The target is fission yeast Nse1 (non-structural maintenance of chromosomes element 1): MEKERQDGLSDKHKFILQYIMCRTAGVDNEQVRELVQEQYGETATVEDVINELNNSLHNFDFKIKRVQDQLDGRLTLHFQNLSGDPVSQMATPYPPVQIELMRKIIEWIMKCDDYQYSLTTLQIQKLSRKEMGLAPSVIESHLHTFERDGWLRQREGIWTFTNHALAELDAYLHNEYESNLYECNACREIVIAGYVCDCGYCLHVYCCKHLAHVNCINCNTPWANATVIGRW

The starting binder is an antibody Fv: VH: QVQLQQSGPRLVRPSQTLSLTCAISGDSVSDDYVAWSWIRQSPSRGLEWLGRTYYRSKWYDDYAVSVKSRITVNPDTSRNQFTLQLNSVTPEDTALYYCARDQGIAAAFLYYFDYWGQGTLVTVSS VL: QSALTQPASVSGSPGQSITISCTGTSSDVGGYNFVSWYQQHPDKAPKVLLYEVSNRPSGVSSRFSGSKSGNTASLTISGLQAEDQADYHCSSYTTSSTYVFGGGTKLTVL

The two are predicted to dock like this:
Amino acid sequence: MEKERQDGLSDKHKFILQYIMCRTAGVDNEQVRELVQEQYGETATVEDVINELNNSLHNFDFKIKRVQDQLDGRLTLHFQNLSGDPVSQMATPYPPVQIELMRKIIEWIMKCDDYQYSLTTLQIQKLSRKEMGLAPSVIESHLHTFERDGWLRQREGIWTFTNHALAELDAYLHNEYESNLYECNACREIVIAGYVCDCGYCLHVYCCKHLAHVNCINCNTPWANATVIGRW
Amino acid sequence: QVQLQQSGPRLVRPSQTLSLTCAISGDSVSDDYVAWSWIRQSPSRGLEWLGRTYYRSKWYDDYAVSVKSRITVNPDTSRNQFTLQLNSVTPEDTALYYCARDQGIAAAFLYYFDYWGQGTLVTVSS
Amino acid sequence: QSALTQPASVSGSPGQSITISCTGTSSDVGGYNFVSWYQQHPDKAPKVLLYEVSNRPSGVSSRFSGSKSGNTASLTISGLQAEDQADYHCSSYTTSSTYVFGGGTKLTVL
């Protein structure tokens, strides 16, 4: 029989928490659902277990955030520390030049022209040479490190934030780049892959598809005419 | 287990402000997986959703069109509660008022109310 | 006044199946699959039975099932029991980011 301990968490809750914590780049919600059902029975829900964990974690300035992929809607769970500077926590294992490069890449992504919220390898190399004096081969090495550690992802040389990075940087992006942000009107999360209507109504790719609207609900203009956010 | 405890006056005079409080235990008002709604019930209108407040990096509110000009729903993180204020009430605002936890902001788009307060019958009359 | 139309009452005998309809528009029941159903006993708060048309929360009997066709959602109660005597409400999320409810259906178990 599972019994609660001094912090209000049972041994099964602590097992689930540890499972999530050990996967710093996030864990698939379906994998956690299967584990919850194995530990608690088929009627147990991941939602209830995560809510109970978060009630206990709140006292320590931690939380588990559910993140929806902006394209396909796949849910992942991410352990977050709410008590610090996200960029400093993100960059703790890196030497100073890599920390500064990460800060610059965040700035360059957020201030992209034409709603791209992404950069090519060549753009990063050019900007880092111009603003930091770094050689292209050094940039390639640093980008591979950021990709390996789950902060950036690339597709055919086009680099942007991972879901893990968006979760960790949420407060930083709101504080430092408020005028450069789009937020989804359905789920209120930052948009780097989606659509924005001329009236300003904005949706993730998945949220637009899931809500099954042909036209913007705010101004009735077809979504086919909306500006695309991101390169996906 | 989540529980919602309601409090507030049961009699309000016309033209005054109706004010109700819902205290939350077992969850946080700033839980960014849920929203916090007010719903009322009368024999003539049945159940009627009034509005909600929720936290997603900042505070948001949504209100029913019928009351939008008169309603405010406010969170209070220090007391872990949320309040309903409905201005300029008339006898048509007489109803049984419920607070409820609203799953409608969850990333999975679960649009339903899983926990309800016990209700507060508010009569608007002179 | 209610945005969704339900029959005012239905009745059935123990062991029978009954169905309660909930009719809306393309802006709510017809536009989305965000229909939920609530059971309310006298002097009690509503209790959710179904969400997303047909999903049962943990602890709700499999005797309650749901479906939708066009602008009409349906709640079916099979194996009717005395404790099922209550009011039943449907709800839908709308394209205007609001909720609407039906007028309610009183179920009498004979």
């Amino acid at each position: 029989m599972e019994k609660e301990r001094q912090d209000g968490l049972s041994d099964k809750h602590k097992f689930i928490l540890q499972y999530i914590m050990c996967r710093t780049a996030g864990v698939d919600n379906e994998q956690v659902r299967e584990l919850v059902q194995e530990q608690y029975g088929e009627t147990a829900t991941v939602e209830d277990v995560i809510n109970e964990l978060n009630n206990s974690l709140h006292n320590f300035d931690f939380k588990i955030k559910r993140v929806q992929d902006q394209l396909d809607g796949r849910l992942t769970l991410h352990f977050q520390n709410l008590s610090g500077d996200p960029v400093s926590q993100m960059a703790t294992p890196y030497p100073p030049v890599q920390i500064e490069l990460m800060r610059k890449i965040i700035e360059w992504i957020m201030k992209c022209d034409d709603y791209q919220y992404s950069l090519t390898t060549l753009q990063i190399q050019k900007l880092s040479r111009k603003e930091m004096g770094l050689a292209p081969s050094v940039i390639e090495s640093h980008l591979h490190t950021f990709e390996r550690d789950g902060w950036l992802r690339q597709r055919e040389g086009i680099w942007t934030f991972t879901n893990h990075a968006l979760a960790e940087l949420d407060a930083y992006l709101h504080n430092e780049y408020e005028s450069n942000l789009y937020e989804c009107n359905a789920c209120r999360e930052i948009v780097i892959a989606g659509y924005v209507c001329d009236c300003g109504y904005c949706l993730h790719v998945y949220c637009c598809k899931h809500l099954a609207h042909v036209n913007c609900i705010n101004c009735n203009t077809p979504w086919a005419n909306a500006t695309v956010i991101g390169r996906w | 287990q989540v529980q919602l405890q309601q409090s507030g006056p049961r009699l309000v005079r016309p033209s005054q402000t109706l004010s109700l409080t819902c205290a939350i235990s077992g969850d946080s008002v700033s839980d960014d997986y849920v929203a916090w709604s007010w719903i009322r019930q009368s024999p003539s209108r049945g159940l009627e959703w009034l509005g909600r407040t929720y936290y997603r990096s900042k505070w948001y509110d949504d209100y029913a069109v019928s009351v939008k000009s008169r309603i405010t729903v406010n969170p209070d993180t220090s007391r872990n509660q949320f309040t309903l204020q409905l201005n300029s009430v008339t006898p048509e605002d007489t109803a049984l008022y419920y607070c409820a936890r609203d799953q409608g902001i969850a990333a999975a788009f679960l649009y339903y109310f899983d926990y309800w307060g016990q209700g507060t019958l508010v009569t608007v009359s002179s | 006044q209610s945005a969704l139309t339900q029959p005012a009452s239905v009745s059935g005998s123990p062991g029978q199946s009954i169905t309660i309809s909930c009719t809306g528009t393309s802006s709510d029941v017809g536009g989305y699959n965000f229909v939920s159903w609530y059971q309310q006993h006298p002097d009690k708060a509503p209790k959710v039975l179904l969400y997303e048309v047909s999903n049962r929360p943990s602890g709700v009997s499999s005797r309650f099932s749901g479906s939708k066709s066009g602008n009409t959602a349906s709640l079916t109660i099979s194996g009717l029991q005395a404790e099922d005597q209550a009011d039943y409400h449907c709800s839908s999320y709308t394209t205007s980011s609001t909720y609407v409810f039906g007028g309610g259906t009183k179920l009498t178990v004979l």

Numbering is sequential along each chain. Antibody residues are marked heavy or light, and unmarked residues belong to the target. All structures and binding effects here are computed, not measured.

The site has three parts. CDR-H1 meets Ile50 and the basic Lys63, Lys65 and Arg66. CDR-H2 faces Arg188 and the acidic Asp170 and Glu183. CDR-H3 and CDR-L1 lay aromatic rings on the stretch from Tyr206 to His213. Each mutant is built from and compared with the incumbent, the best design so far.

Heavy Tyr33 to Ser, heavy Ser57 to Tyr and heavy Ala108 to Tyr leave predicted stability about the same. Heavy Ser33 gives up packing on Ile50, Lys65 and Arg66, while heavy Tyr108 takes over the hydrogen bond to the Arg66 backbone. Heavy Tyr57 trades Asp170 for His174 and Glu183. The pose shifts, and gains apparently offset losses.

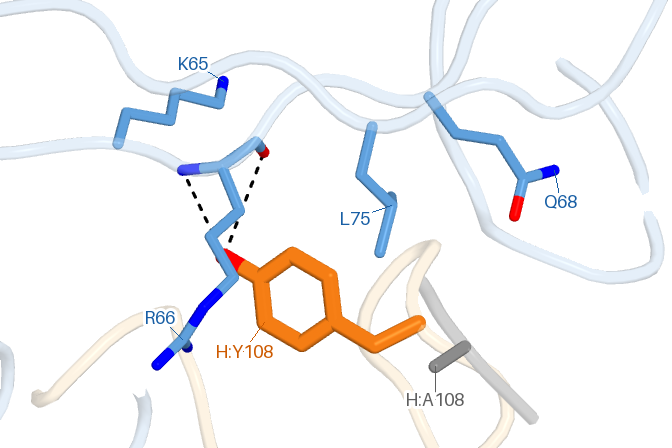
Heavy Ala108 to Tyr near Arg66 and Leu75, with the old side chain gray, the new one orange and target residues blue. These views use one predicted model apiece and draw its polar contacts as dashes; the text follows the consensus of the predictions, so the two can differ.

Heavy Tyr33 to Ser with heavy Ala107 to Asp is predicted to destabilize the complex severely. No reliable pose emerges, so contacts cannot explain why. Heavy Ala107 lay beside Gln68 and Leu75, where burying a carboxylate may be costly.

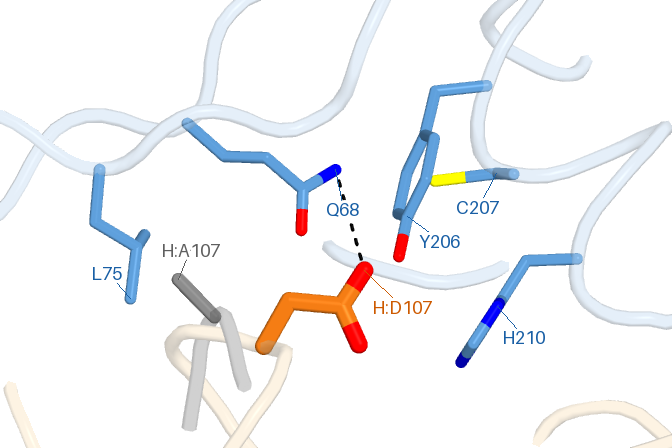
Heavy Ala107 to Asp, with Gln68 and Leu75.

With heavy Ala108 to Gln and light Ser58 to Lys, the modelled interface is no better or worse. The glutamine hydrogen-bonds to Glu47 and rests against Leu75, which alanine only grazed. The lysine, like the serine, merely brushes Thr43, and in the shifted pose light Phe34 loses Leu211.

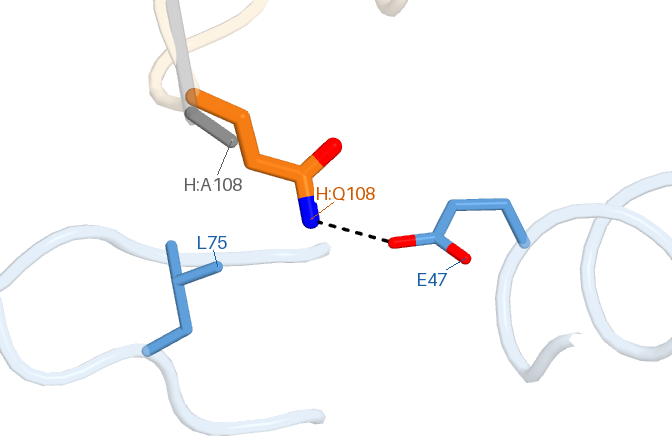
Heavy Ala108 to Gln, with Glu47 and Leu75.

Heavy Asp27 to Tyr, heavy Tyr33 to Ser and heavy Leu110 to Glu make little predicted difference. Heavy Tyr27 reaches Asn51, and a shifted pose adds salt bridges to Lys63 and Lys65. These may be offset by losing the ring on Ile50 and placing heavy Glu110 near the like-charged Glu47.

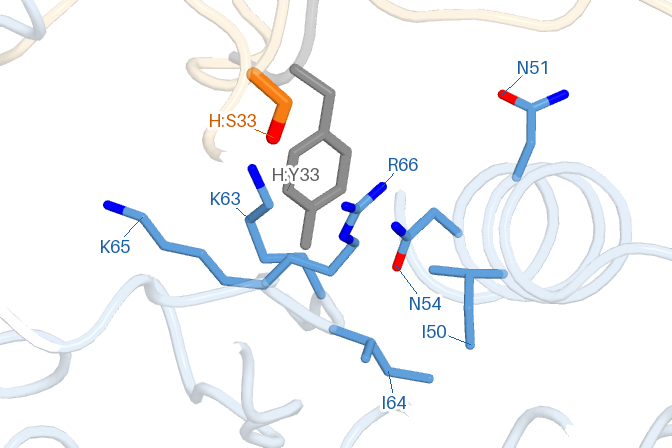
Heavy Tyr33 to Ser, with Ile50, Lys65 and Arg66.

Heavy Tyr33 to Ser with heavy Ser57 to Tyr is predicted to stabilize the complex, and this mutant becomes the incumbent. Heavy Tyr57 exchanges a hydrogen bond to Asp170 for packing against His174, while heavy Ser33 makes no lasting contact, so the contacts hardly explain the gain. The first mutant differed only by heavy Tyr108, whose bulk apparently cancelled the benefit.

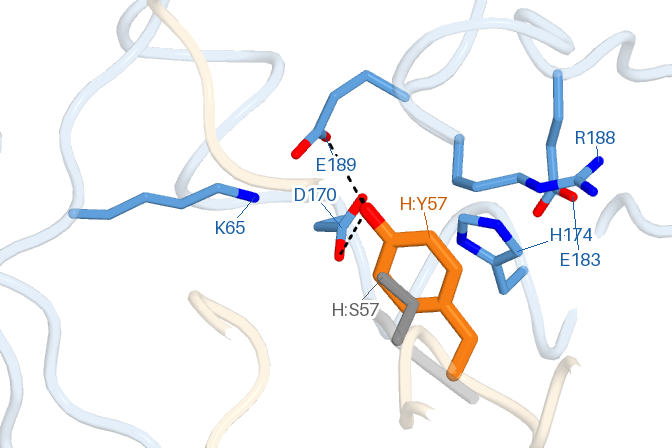
Heavy Ser57 to Tyr, with Asp170 and His174.

After light Asn33 to Asp and light Ser97 to Asp, the modelled interface deteriorates. Light Asp97 gains a salt bridge to Arg188, but the pose moves: heavy Arg56 and heavy Tyr60 stop packing against that arginine, and heavy Arg52 brings positive charge near it. The new ion pair probably does not repay the disruption.

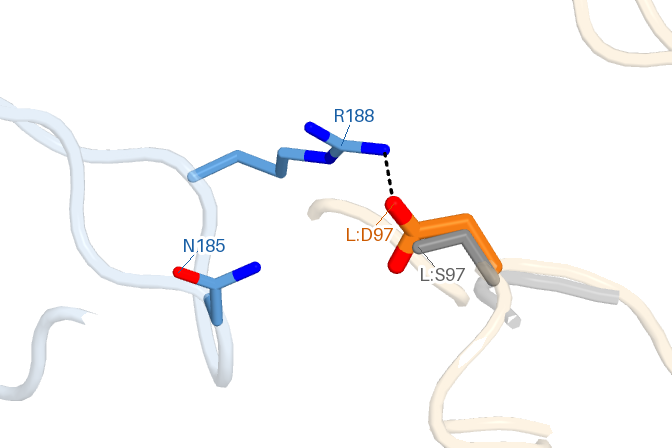
Light Ser97 to Asp near Asn185 and Arg188, with the old binder laid onto the new pose.

With heavy Ser28 to Arg, heavy Val34 to Tyr and heavy Tyr57 to Arg, the modelled interface improves, and all three are kept. Heavy Arg28 newly lies against His58, and heavy Tyr34 skims Glu47 and Asn51. Heavy Arg57 retains His174 and adds salt bridges to Asp170, Glu183 and Glu189. A long cation seems suited to this acidic patch despite nearby Lys65, but its own contribution is not isolated.

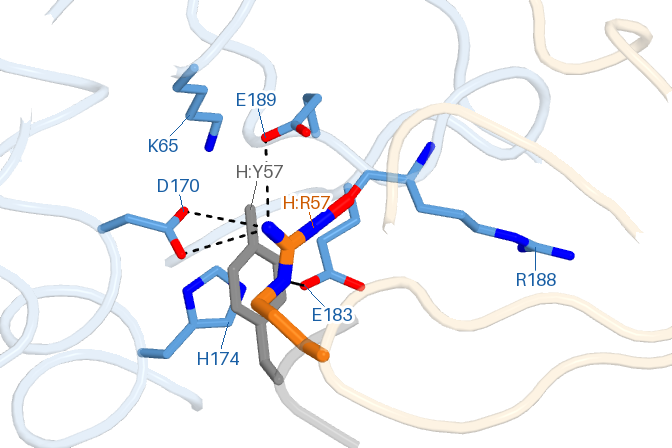
Heavy Tyr57 to Arg, with Asp170, His174, Glu183 and Glu189.

Heavy Ser33 to Glu, heavy Ala106 to Val and heavy Ala107 to Gly are predicted to be neutral together. The glutamate forms a salt bridge with Arg66 where serine had no partner, while the valine only grazes Cys187 and the glycine Gln68 and Leu75. Ion pairs often return little more than the cost of shedding water.

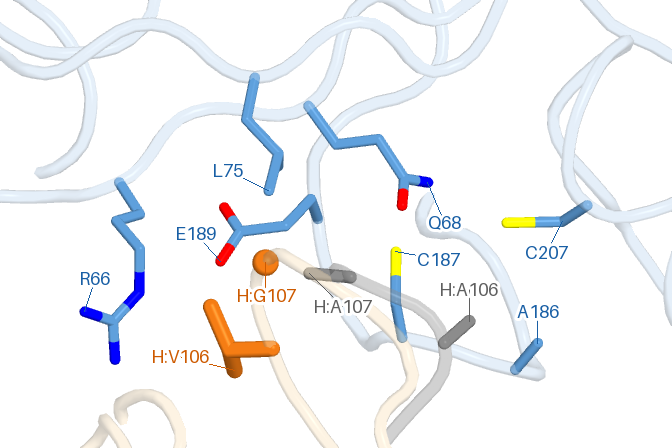
Heavy Ala107 to Gly and heavy Ala106 to Val, with Gln68, Leu75 and Cys187.

Heavy Arg28 to His, heavy Phe109 to Thr, light Tyr32 to Phe and light Ser58 to Val are predicted to destabilize the complex. Heavy Thr109 loses the ring's packing on Gln68 and Tyr206, light Phe32 loses the hydrogen bond to the Leu211 backbone, and light Phe34 leaves His210 as the pose shifts. Weakening this aromatic cluster seems to outweigh the histidine's new hydrogen bond to His58 and the valine's contact with Ala44 and Thr45.

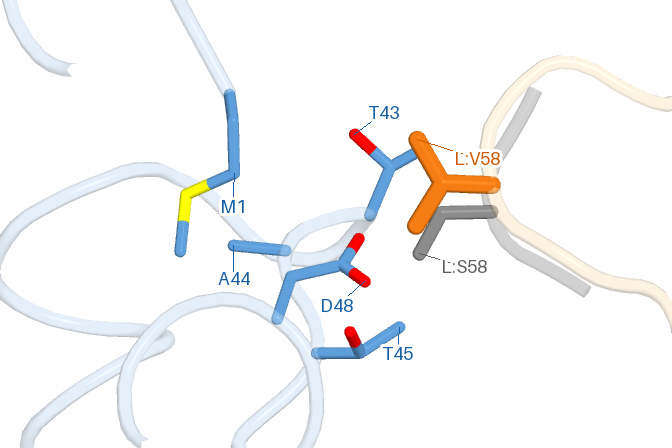
Light Ser58 to Val near Thr43, Ala44 and Thr45, with the old binder laid onto the new pose.

Under heavy Arg57 to Ser, light Phe34 to Tyr and light Tyr93 to Trp, the modelled interface deteriorates. The serine hydrogen-bonds to Asp170 and His174 but forfeits the salt bridges. Both enlarged light-chain rings lose their packing against Leu211, and the pose shifts, suggesting little room for extra bulk.

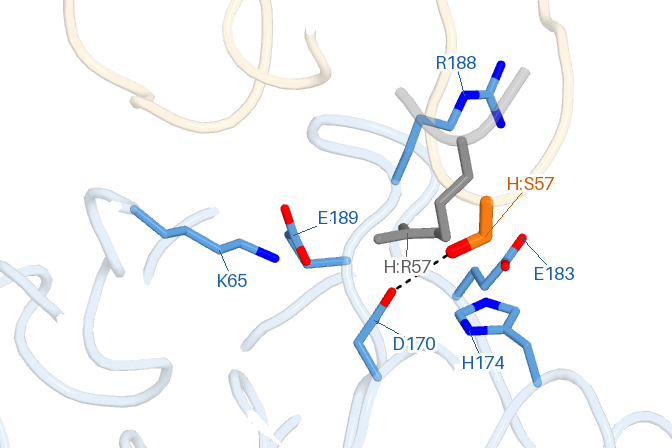
Heavy Arg57 to Ser, with Asp170, His174 and Glu183.

Heavy Arg57 to Ser with heavy Ala106 to Thr leaves predicted stability essentially unchanged. The salt bridges vanish again, the serine still holds Asp170 and His174, and the threonine finds no partner. Those bridges therefore look dispensable, and the previous mutant's decline more likely came from the light chain.

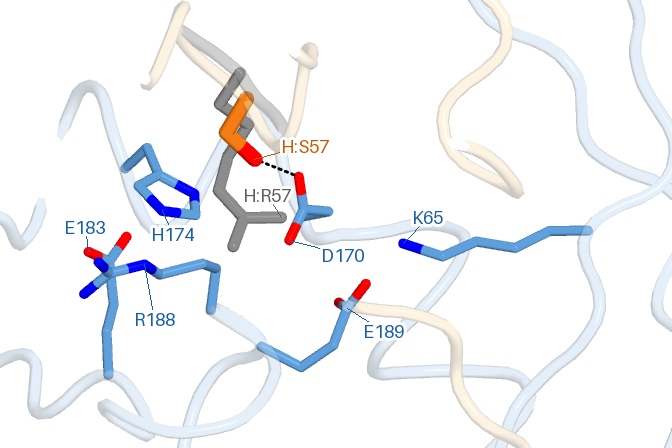
Heavy Arg57 to Ser, with Asp170, His174 and Glu189.

Heavy Asp31 to Ser, heavy Ser33 to Glu, heavy Gln103 to Arg and light Arg56 to Lys are predicted to stabilize the complex, giving a new incumbent. The clearest new contact is heavy Arg103 against Glu47. Heavy Ser31 and heavy Glu33 only brush Asn51 and Arg66 respectively, and light Lys56 stays off the target. A better charge match to the acidic helix carrying Glu47 is plausible, though no single mutation can be credited.

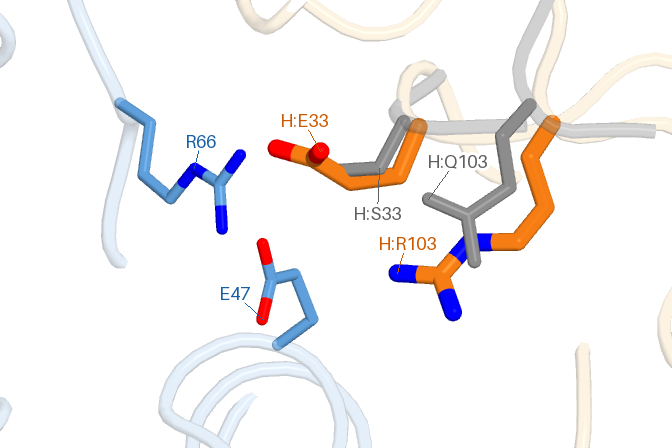
Heavy Ser33 to Glu and heavy Gln103 to Arg, with Glu47 and Arg66.

With heavy Lys58 to Arg, heavy Arg103 to Gln and heavy Ala108 to Leu, the modelled interface holds level. Heavy Gln103 lets go of Glu47, heavy Leu108 gains Arg66, and heavy Arg58 remains unengaged. Either the new packing compensates, or heavy Arg103 contributes little alone.

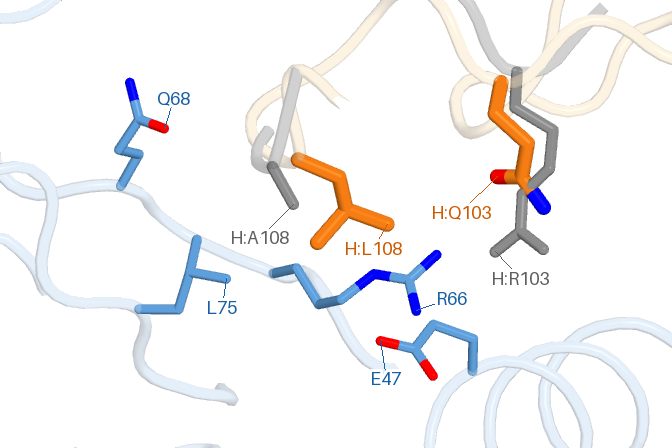
Heavy Ala108 to Leu and heavy Arg103 to Gln, with Glu47 and Arg66.

Heavy Phe109 to Gln and heavy Leu110 to Tyr produce no clear predicted change. The glutamine leans on His210 in place of the ring's contacts with Gln68, Tyr206, Cys207 and Leu211, while the tyrosine gains a hydrogen bond to Glu47. Heavy Phe109 thus appears replaceable, at least in this pairing.

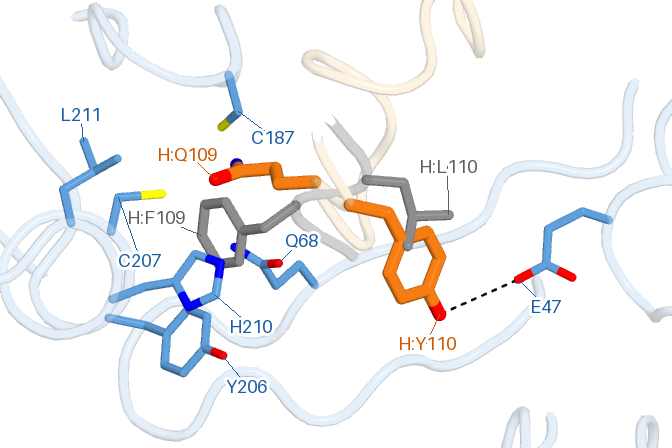
Heavy Phe109 to Gln and heavy Leu110 to Tyr, with Glu47, Tyr206 and His210.

Heavy Ala108 to Thr alone is predicted neither to stabilize nor to destabilize the complex. Glancing contacts with Gln68 and Leu75 give way to equally faint ones with Glu47 and Arg66, suggesting that this position bears little load.

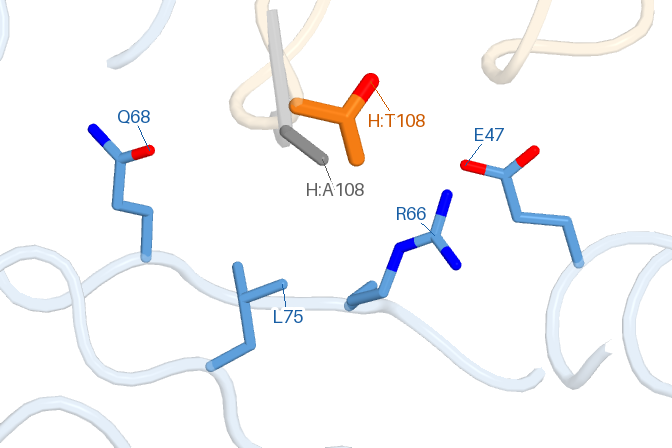
Heavy Ala108 to Thr, with Glu47, Arg66, Gln68 and Leu75.

After heavy Glu33 to Tyr and heavy Ala107 to Pro, the modelled interface improves, and this mutant becomes the incumbent. Both old side chains made only marginal contact. Now the restored tyrosine covers Glu47, Ile50 and Arg66, and the proline sits against Arg66, Gln68 and Leu75. Elsewhere, heavy Arg103 gains a salt bridge to Asp48. Both rings probably bury nonpolar surface, and proline may also stiffen CDR-H3, but their effects cannot be separated.

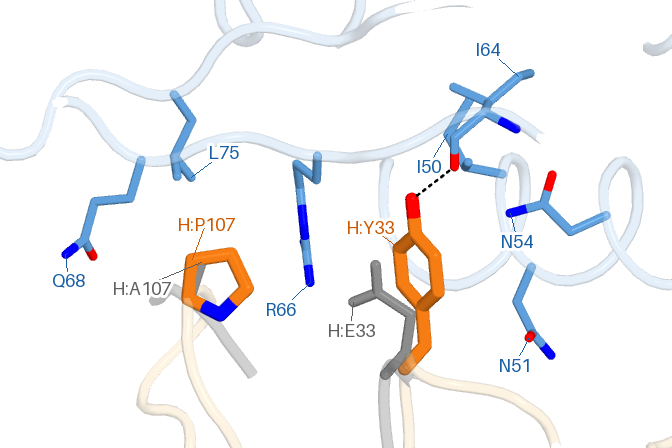
Heavy Glu33 to Tyr and heavy Ala107 to Pro, with Ile50, Arg66, Gln68 and Leu75.

Heavy Ala108 to Asp leaves the modelled interface about as good as before. Where alanine grazed Glu47 and Arg66, aspartate forms a salt bridge with the arginine but presses against the glutamate. Attraction and repulsion may cancel.

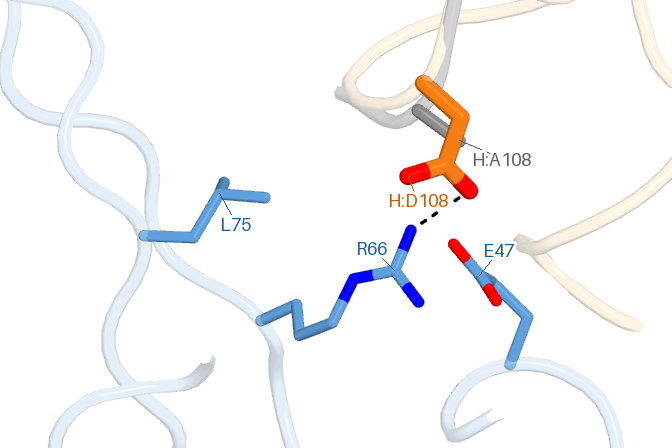
Heavy Ala108 to Asp, with Glu47, Arg66 and Leu75.

The best design overall is the incumbent that gained heavy Pro107: VH: QVQLQQSGPRLVRPSQTLSLTCAISGDRVSSDYYAWSWIRQSPSRGLEWLGRTYYRRKWYDDYAVSVKSRITVNPDTSRNQFTLQLNSVTPEDTALYYCARDRGIAPAFLYYFDYWGQGTLVTVSS VL: QSALTQPASVSGSPGQSITISCTGTSSDVGGYNFVSWYQQHPDKAPKVLLYEVSNKPSGVSSRFSGSKSGNTASLTISGLQAEDQADYHCSSYTTSSTYVFGGGTKLTVL

Its heavy chain differs from the start by Ser28 to Arg, Asp31 to Ser, Val34 to Tyr, Ser57 to Arg, Gln103 to Arg and Ala107 to Pro, and its light chain by Arg56 to Lys. Together these are predicted to stabilize the complex greatly, with a confidently modelled interface.

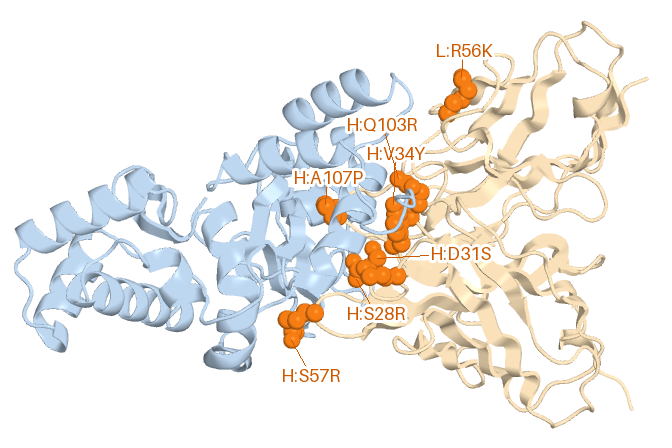
The final complex, with the target pale blue, the binder pale orange and side chains that differ from the start as orange spheres.

The predictions favor a binder that covers Ile50, Arg66 and Leu75 with rings, here heavy Tyr33 together with heavy Pro107, although serine at heavy 33 is tolerated in several combinations. Around these they favor complementary polar groups: heavy Asp32 for Lys63, heavy Arg28 for Asn55 and His58, and heavy Tyr34, heavy Arg101 and heavy Arg103 for Asp48. In CDR-H2, heavy Tyr54, heavy Arg56 and heavy Tyr60 pack around Arg188, while heavy 57 suits a side chain that reaches His174, with arginine and serine performing similarly. Light Tyr32 and light Phe34 supply the aromatic cover for His210, Leu211 and His213.

Substitution at heavy 108 brings no predicted gain. The changes to avoid, each seen only in combination, are an acid at heavy 107, light-chain acids that disturb the packing around Arg188, larger rings at light 34 and light 93, and trimming heavy Phe109 together with light Tyr32. Throughout, an added salt bridge is by itself a poor guide to predicted stability.